# Binding the strand face of a bacterial SnoaL-like protein with a nanobody

The surface covered here is one face of a bacterial SnoaL-like domain-containing protein, built mostly from β-strands and edged by loops. It mixes three kinds of chemistry: acidic residues, a patch of aromatic and aliphatic side chains, and a lysine beside that patch. The binder is a nanobody that reaches it with all three CDR loops. Every structure and every outcome below was computed; none of it was measured in an assay.

Target sequence: MSQQHLVDACRKAFTGFGRNDRSDLVAALADDVVFEFSDSLPYGGAYTGKEEFLAFWAHVYKEYEYFNYDARVVVESDGYIFVPVVARAKTKTGFSMENEHLFLFKVSDGKITYGRIYADTARGRDVLEGREPRRYPKLVLS

Starting nanobody: QVQLVESGGGLVQAEGSLRLSCLVSGDSLKYFTLGWYRQAPGKQREFVARISPRGKEKYADSVRGRFTISKDNSKKTLYLQMGSLQPEDTAVYYCRLRGFDDYWGQGTQVTVSS

Here is the predicted structure of the unmutated complex.
Amino acid sequence: MSQQHLVDACRKAFTGFGRNDRSDLVAALADDVVFEFSDSLPYGGAYTGKEEFLAFWAHVYKEYEYFNYDARVVVESDGYIFVPVVARAKTKTGFSMENEHLFLFKVSDGKITYGRIYADTARGRDVLEGREPRRYPKLVLS
Amino acid sequence: QVQLVESGGGLVQAEGSLRLSCLVSGDSLKYFTLGWYRQAPGKQREFVARISPRGKEKYADSVRGRFTISKDNSKKTLYLQMGSLQPEDTAVYYCRLRGFDDYWGQGTQVTVSS
Repeated sequence: MSQQHLVDACRKAFTGFGRNDRSDLVAALADDVVFEFSDSLPYGGAYTGKEEFLAFWAHVYKEYEYFNYDARVVVESDGYIFVPVVARAKTKTGFSMENEHLFLFKVSDGKITYGRIYADTARGRDVLEGREPRRYPKLVLS
Repeated sequence: QVQLVESGGGLVQAEGSLRLSCLVSGDSLKYFTLGWYRQAPGKQREFVARISPRGKEKYADSVRGRFTISKDNSKKTLYLQMGSLQPEDTAVYYCRLRGFDDYWGQGTQVTVSS
């Protein structure tokens, strides 16, 4: 079964080229989708349904002036979609981070039924507490 | 492995009340979204109610105002309080846990007589 529309929706949502536009991704969510992020950060926990999925981002933007994703690849296999990203974010209190995330989505019948962010929550906690983690080393390719 | 065990089903007269219970293994009730679904004979399984770990409740339109979902983390039990029961509420009721994996109980029969 082709999941190309879901892959395209993820590219739109998680790249600078797609302007982090989540509209197609939201349209592809099942009505009873469950979306999870670690509860060690204030905007974490489980969010159920499309409205709560959007509310997750509203909670994020209570803490951050901006929070943008930059993905190089969207990988689809066996009813899963994986999106490794670097998040670049700045808190409203002025502290910045880079933060590697992995988005995992489960797909059933052409809809996303489950999603989860895996992230370095220590970097998120640092920036929310007014500490800036070190930037990631740049990869130097020959 | 998550285990879900429903109980509390039975025969009840129309306009009556019934409370379903779902015993949930481990700490799963605390951390995951749980809900109730039902399946009448010859029909597809349908959503009834769910409760998130944050305590947000959602109901199908057909049961809003009549049914109340709740949970007790200390007893590891999810509940469905059903009031003003009608014959169309007759179904097998299933407990569901939603996380990375999707878990269902075995179901409990509710029969509403006219």

Both chains are numbered sequentially from their first residue, so the nanobody numbers don't follow an antibody scheme.

In the starting model, CDR3 did much of the work. Binder Arg96 and Arg98 both formed salt bridges with target Asp32, and binder Phe100 lay against target Tyr80, Leu104, Lys106 and Tyr114. In CDR2, binder Arg54 hydrogen-bonded to target Tyr47 and to the backbone of Gly44, while Arg50 sat against Thr48, Pro53 against Ala46 and Lys56 against Glu52. Binder Thr33 in CDR1 hydrogen-bonded to Thr48, and the framework residue Tyr37 to Asp32.

## The aromatic patch and the tip of CDR3

Step 1 combined R50K + F100V. The modelled interaction got weaker, so the starting design remained the best design so far. Arg50 had rested on target Thr48, and Phe100 had filled the patch formed by Tyr80, Leu104, Lys106 and Tyr114, with its backbone also hydrogen-bonded to Lys106. Neither replacement was placed with confidence. Valine is much smaller than phenylalanine and has no ring, so it probably covered less of the patch, though R50K may have contributed too.

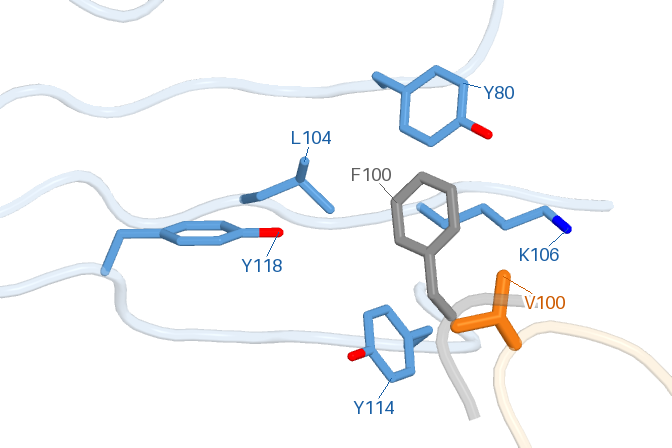
F100V in close-up, with the old side chain in gray, the new one in orange and target residues Tyr80, Leu104, Lys106, Tyr114 and Tyr118 in blue. Only one of the repeated predictions is pictured each time, with dashes for its possible hydrogen bonds; some don't hold up in repeat predictions, and the text doesn't count them.

Step 2 changed two neighbors of Phe100, G99E + D101S. This variant was predicted to bind worse and was dropped. Gly99 had only grazed target Glu36 and Tyr114, and Asp101 had made slight contact with Lys106. The new side chains had no reliable position in the model. One likely problem is charge: G99E put a negative side chain near the negative Glu36, while D101S removed a negative one from beside the positive Lys106. The pair can't be separated here.

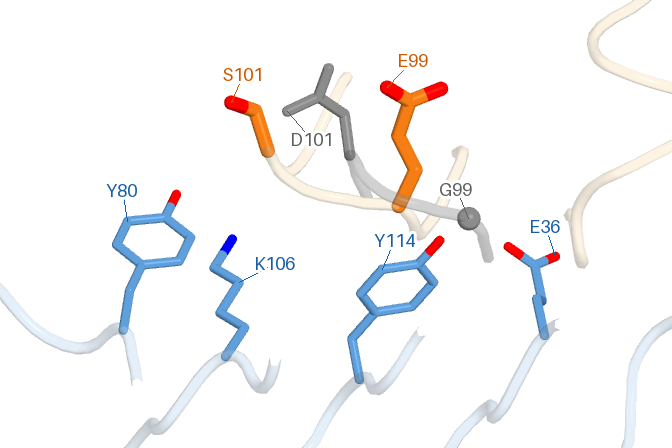
G99E + D101S in close-up, with target residues Glu36, Tyr80, Lys106 and Tyr114.

## The acidic residues: Asp32 and Glu52

Step 3 was K56R + R98P. It weakened the modelled interaction, and the starting design was kept. Lys56 in CDR2 had lain against target Glu52. Arg98 in CDR3 had a larger role, with a salt bridge to Asp32, hydrogen bonds to the backbone of Asp32 and Thr113, and contact with Val34. K56R preserved the positive charge, whereas proline could not replace the charge or the hydrogen bonds of Arg98. That makes R98P the more likely culprit, but neither residue was confidently placed and the two were not tested apart.

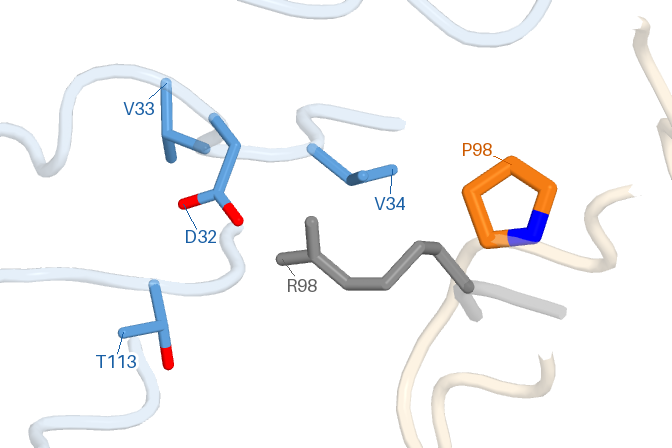
R98P in close-up, with target residues Asp32, Val33, Val34 and Thr113.

Step 4 paired R96L + F100T. The result was again predicted to bind worse than the best design so far, which did not change. Arg96 had formed a salt bridge with target Asp32, something an uncharged leucine cannot do. Phe100 had covered the aromatic patch, and threonine is small and has no ring. Either loss could account for the drop. The model settled on no dependable position for either new side chain.

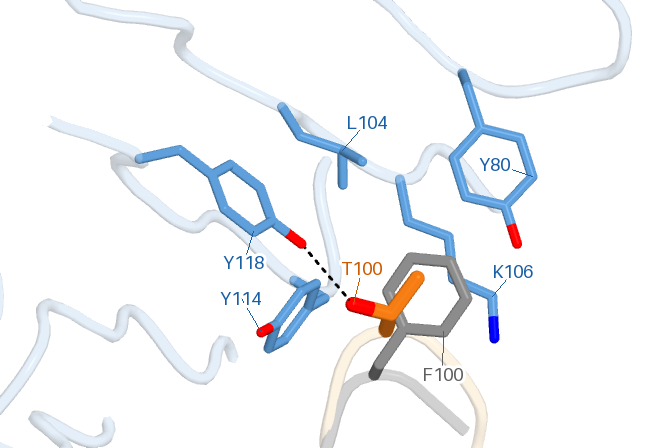
F100T in close-up, with target residues Tyr80, Leu104, Lys106, Tyr114 and Tyr118.

## Gly99, Asp101 and the CDR2 arginines

Step 5 returned to the tip of CDR3 with G99S + D101T. The modelled interaction became weaker, and the variant was not carried forward. Both original residues had made only light contact, Gly99 with target Glu36 and Tyr114, and Asp101 with Lys106. The replacements could not be located with confidence. D101T did remove a negative charge from beside a lysine, which may have hurt, but G99S changed at the same time.

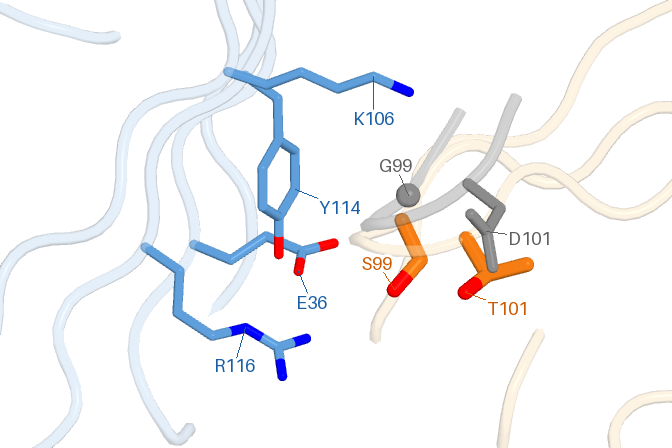
G99S + D101T in close-up, with target residues Glu36, Lys106, Tyr114 and Arg116.

Step 6 moved to CDR2 with R50P + R54S. This too was predicted to bind worse, and the starting design stayed in place. Arg50 had rested on target Thr48. Arg54 had been busier, hydrogen-bonding to Tyr47 and to the backbone of Gly44 while also lying against the Tyr47 side chain. Serine is polar but far shorter than arginine, so it probably could not cover the same ground. The model gave neither new residue a trustworthy position, and R50P may share the blame.

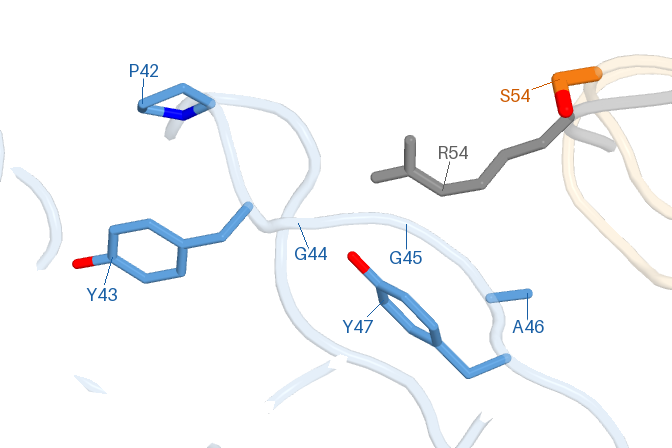
R54S in close-up, laid onto the earlier design's pose, with target residues Pro42, Tyr43, Gly44, Gly45, Ala46 and Tyr47.

Step 7 tested G99S alone. The modelled interaction was weaker, and the best design so far was still the starting one. Glycine had barely met target Glu36 and Tyr114, so there was little direct contact to lose. The serine had no confident placement, and the contacts don't explain the result. What the step does show is that this small mutation was unfavorable by itself in this background.

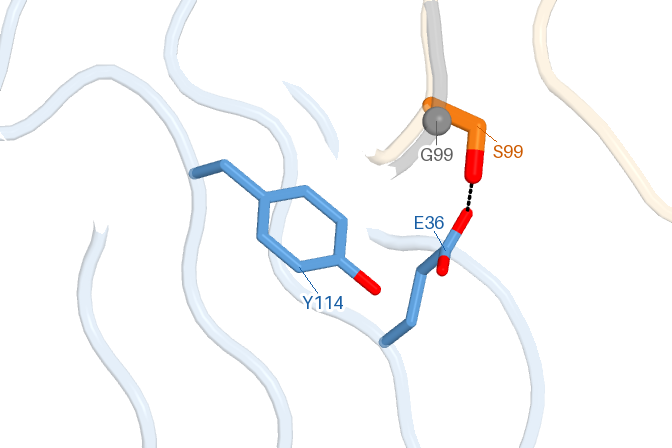
G99S in close-up, with target residues Glu36 and Tyr114.

## CDR1 and CDR3 over Asp32 and Val34

Step 8 joined F32Y in CDR1 with R98F in CDR3. The modelled interaction got stronger, and this double mutant became the best design so far. Phe32 had only brushed target Glu36, and Tyr32 had no steady contact. Arg98 gave up its salt bridge to Asp32 and its backbone hydrogen bonds, yet Phe98 still lay against Asp32 and Val34. Arg96 also faced Asp32, so the site may have tolerated losing one of two arginines, and a phenylalanine suits the nonpolar Val34. How much F32Y added is unknown.

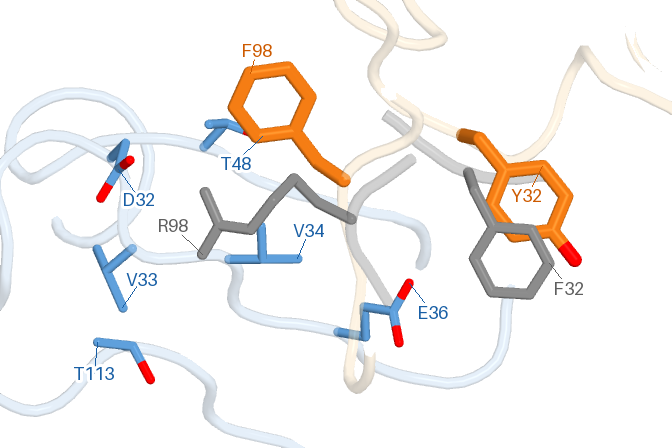
F32Y + R98F in close-up, with target residues Asp32, Val33, Val34, Glu36, Thr48 and Thr113.

Step 9 started from that design and made F98I + G99Y. It was predicted to bind much worse, so Phe98 and Gly99 were kept. Phe98 had been resting on target Asp32 and Val34, and Gly99 had lightly touched Val34 and Tyr114. Neither new side chain was modelled with confidence. Isoleucine is nonpolar but lacks an aromatic ring, and tyrosine is far bulkier than glycine. Either change could have disturbed the loop.

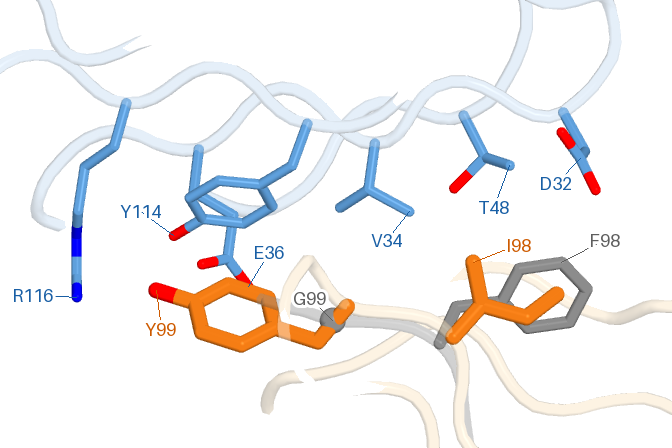
F98I + G99Y in close-up, laid onto the earlier design's pose, with target residues Asp32, Val34, Glu36, Thr48, Tyr114 and Arg116.

Step 10 was G99L + F100N. The modelled interaction got much weaker, and the step 8 design held its place. Phe100 had been lying against target Tyr80 and Tyr114, with its backbone hydrogen-bonded to Lys106. Asparagine is polar and smaller, a poor substitute for a ring in an aromatic patch. G99L also added bulk where glycine had made only slight contact, and the model could place neither residue reliably.

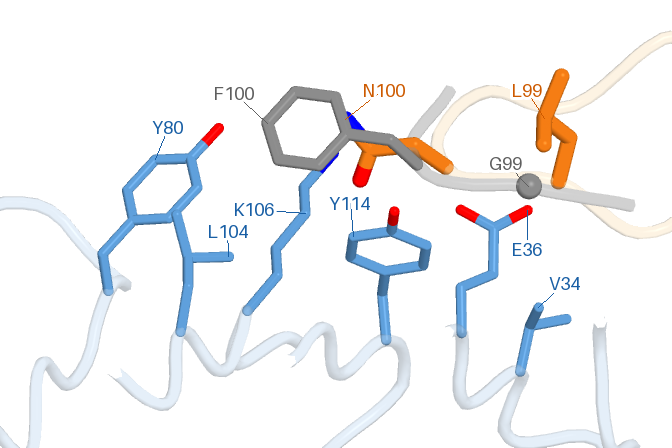
G99L + F100N in close-up, with target residues Val34, Glu36, Tyr80, Leu104, Lys106 and Tyr114.

Step 11 put R50S in CDR2 together with D101W in CDR3. This pair was predicted to bind far worse and was discarded. Arg50 had sat against target Thr48, and in this background Asp101 formed a salt bridge with Lys106. Tryptophan has no negative charge with which to keep that bridge, and serine is much shorter than arginine. With both residues lacking a confident position, the damage can't be divided between them.

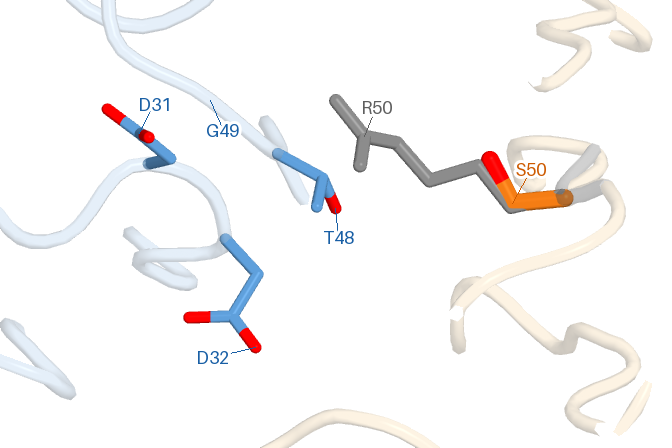
R50S in close-up, laid onto the earlier design's pose, with target residues Asp31, Asp32, Thr48 and Gly49.

## The CDR3 tip beside Lys106

Step 12 tried G99S alone in the newer background. The modelled interaction was weaker once more, and glycine stayed. This time the serine was placed, with the same light contact to target Val34 and Tyr114 that glycine had made. The difference appeared next door, where binder Asp101 lost its salt bridge with Lys106. That loss may explain the result, since opposite charges attract.

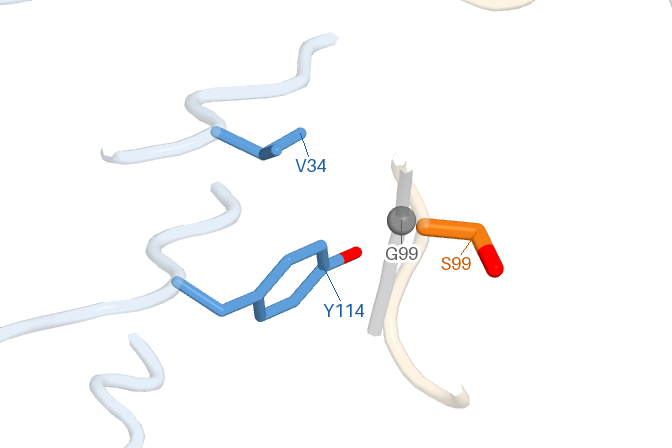
G99S in close-up, with target residues Val34 and Tyr114.

Step 13 altered that neighbor directly, with D101N as the only mutation. It was predicted to bind worse, and aspartate was retained. The salt bridge to target Lys106 shrank to a slight contact, as might be expected when a negative side chain becomes neutral. Binder Arg50 gained a hydrogen bond to the backbone of Thr48, but that evidently did not compensate.

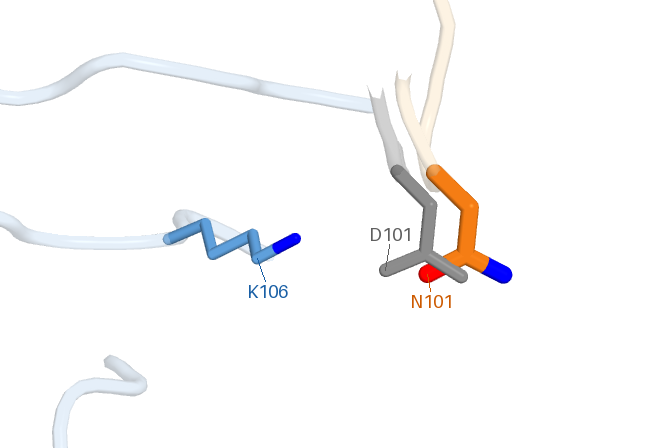
D101N in close-up, with target residue Lys106.

## The CDR2 loop near Glu52

Step 14 was a single mutation, G55L. The modelled interaction got stronger, and G55L joined the best design so far. Neither the glycine nor the leucine had a steady contact with the target, so the interface offers no explanation. An effect on the CDR2 loop itself is possible, but nothing in the contacts demonstrates it.

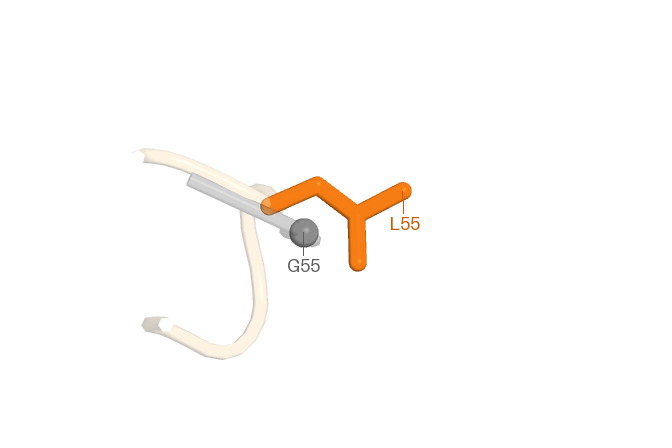
G55L in close-up, with no target residue near enough to be drawn.

Step 15 combined K56N in CDR2 with D102S in CDR3. It was predicted to bind better, and both mutations were carried forward. Lys56 had lain against target Glu52, and Asn56 hydrogen-bonded to it instead. A polar, uncharged side chain can therefore satisfy this acidic residue in the model. Position 102 had no steady contact before or after, so any contribution from D102S is hidden.

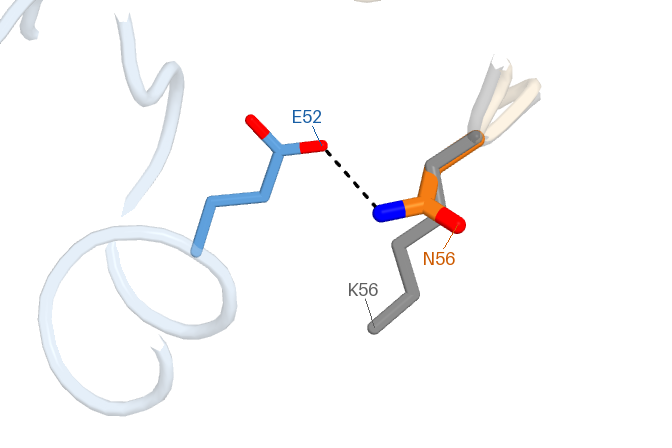
K56N in close-up, with target residue Glu52.

## Asp101 and Gly99 in the newer background

Step 16 repeated D101N on the updated design. The modelled interaction again got weaker, and Asp101 stayed. Here Asn101 did keep a hydrogen bond to target Lys106, but the salt bridge was gone. The likeliest reading is that the negative charge itself matters beside this lysine.

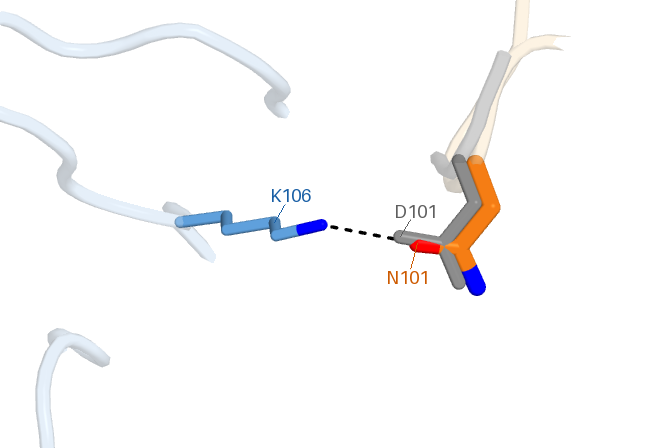
D101N in close-up, with target residue Lys106.

Step 17 repeated G99S on the same design. The predicted binding was essentially unchanged, and the serine was not adopted. Its own light contact with target Val34 and Tyr114 stayed as it was, while the surroundings shifted. Binder Tyr31 gained a hydrogen bond to Glu36 and contacts with Asp39 and Gly45. In exchange, Phe98 lost its contact with Val34, and the backbone of Phe100 lost its hydrogen bond to Lys106. These gains and losses may have roughly cancelled.

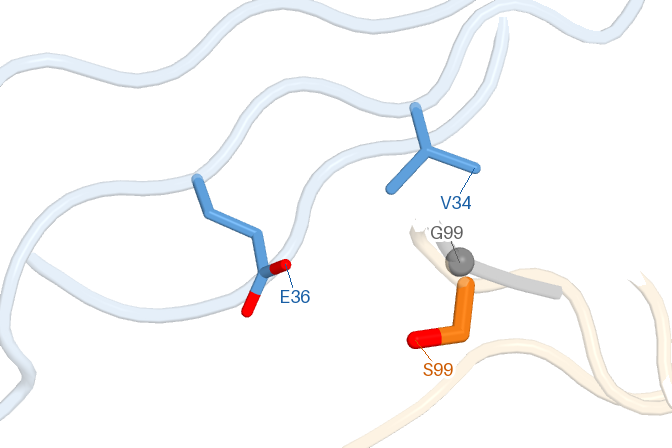
G99S in close-up, with target residues Val34 and Glu36.

## Ser52 and Arg96

Step 18 made S52Y + R96H. The variant was predicted to bind much worse and was rejected. In the best design so far, binder Ser52 hydrogen-bonded to target Glu52, and Arg96 formed the salt bridge with Asp32. Tyrosine is much larger than serine, and histidine is a weaker positive charge than arginine. Both changes are plausible causes, but neither residue was confidently placed.

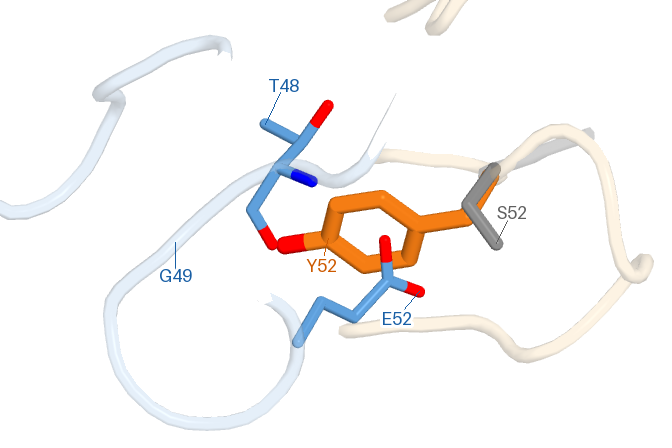
S52Y in close-up, laid onto the earlier design's pose, with target residues Thr48, Gly49 and Glu52.

## The overall best design

The overall best was the design from step 15. It carried F32Y + G55L + K56N + R98F + D102S relative to the start, and was predicted to bind far better than the start. Confidence in its modelled interface was only moderate.

Final nanobody: QVQLVESGGGLVQAEGSLRLSCLVSGDSLKYYTLGWYRQAPGKQREFVARISPRLNEKYADSVRGRFTISKDNSKKTLYLQMGSLQPEDTAVYYCRLFGFDSYWGQGTQVTVSS

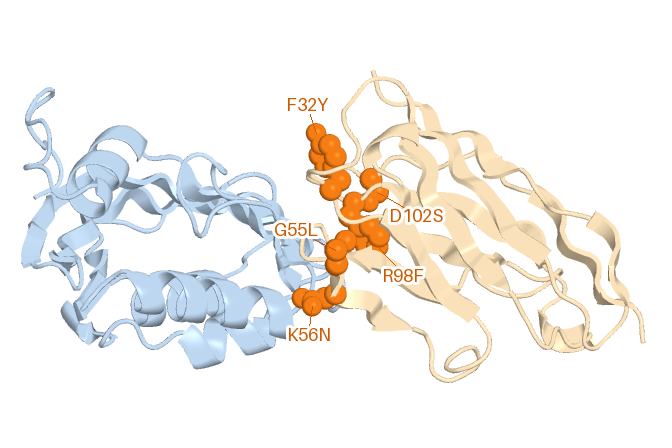
The whole final complex, with the target in pale blue, the binder in pale orange and the side chains that differ from the start as orange spheres.

## What this target wants from a binder

The predictions favor a large aromatic side chain at binder position 100, over target Tyr80, Lys106 and Tyr114. Valine, threonine and asparagine all did worse there, though always alongside another mutation. At position 98, phenylalanine over Val34 was favored, while proline and isoleucine appeared only in losing pairs.

Charge matters at two places. Position 101 should stay negative beside Lys106; that is the best-supported lesson, because D101N alone was worse in two backgrounds. Position 96 should probably stay arginine, facing Asp32, since leucine and histidine both came with losses, again in pairs.

In CDR2, the predictions favor keeping Arg54 for Tyr47 and Gly44, Arg50 beside Thr48, and a small polar Ser52 near Glu52, each on evidence from paired mutations. Asparagine at 56 also suits Glu52, and leucine at 55 helped for reasons the contacts don't show.

Finally, avoid adding side chains at Gly99. Serine ranged from worse to neutral there, and larger residues appeared only in losing pairs.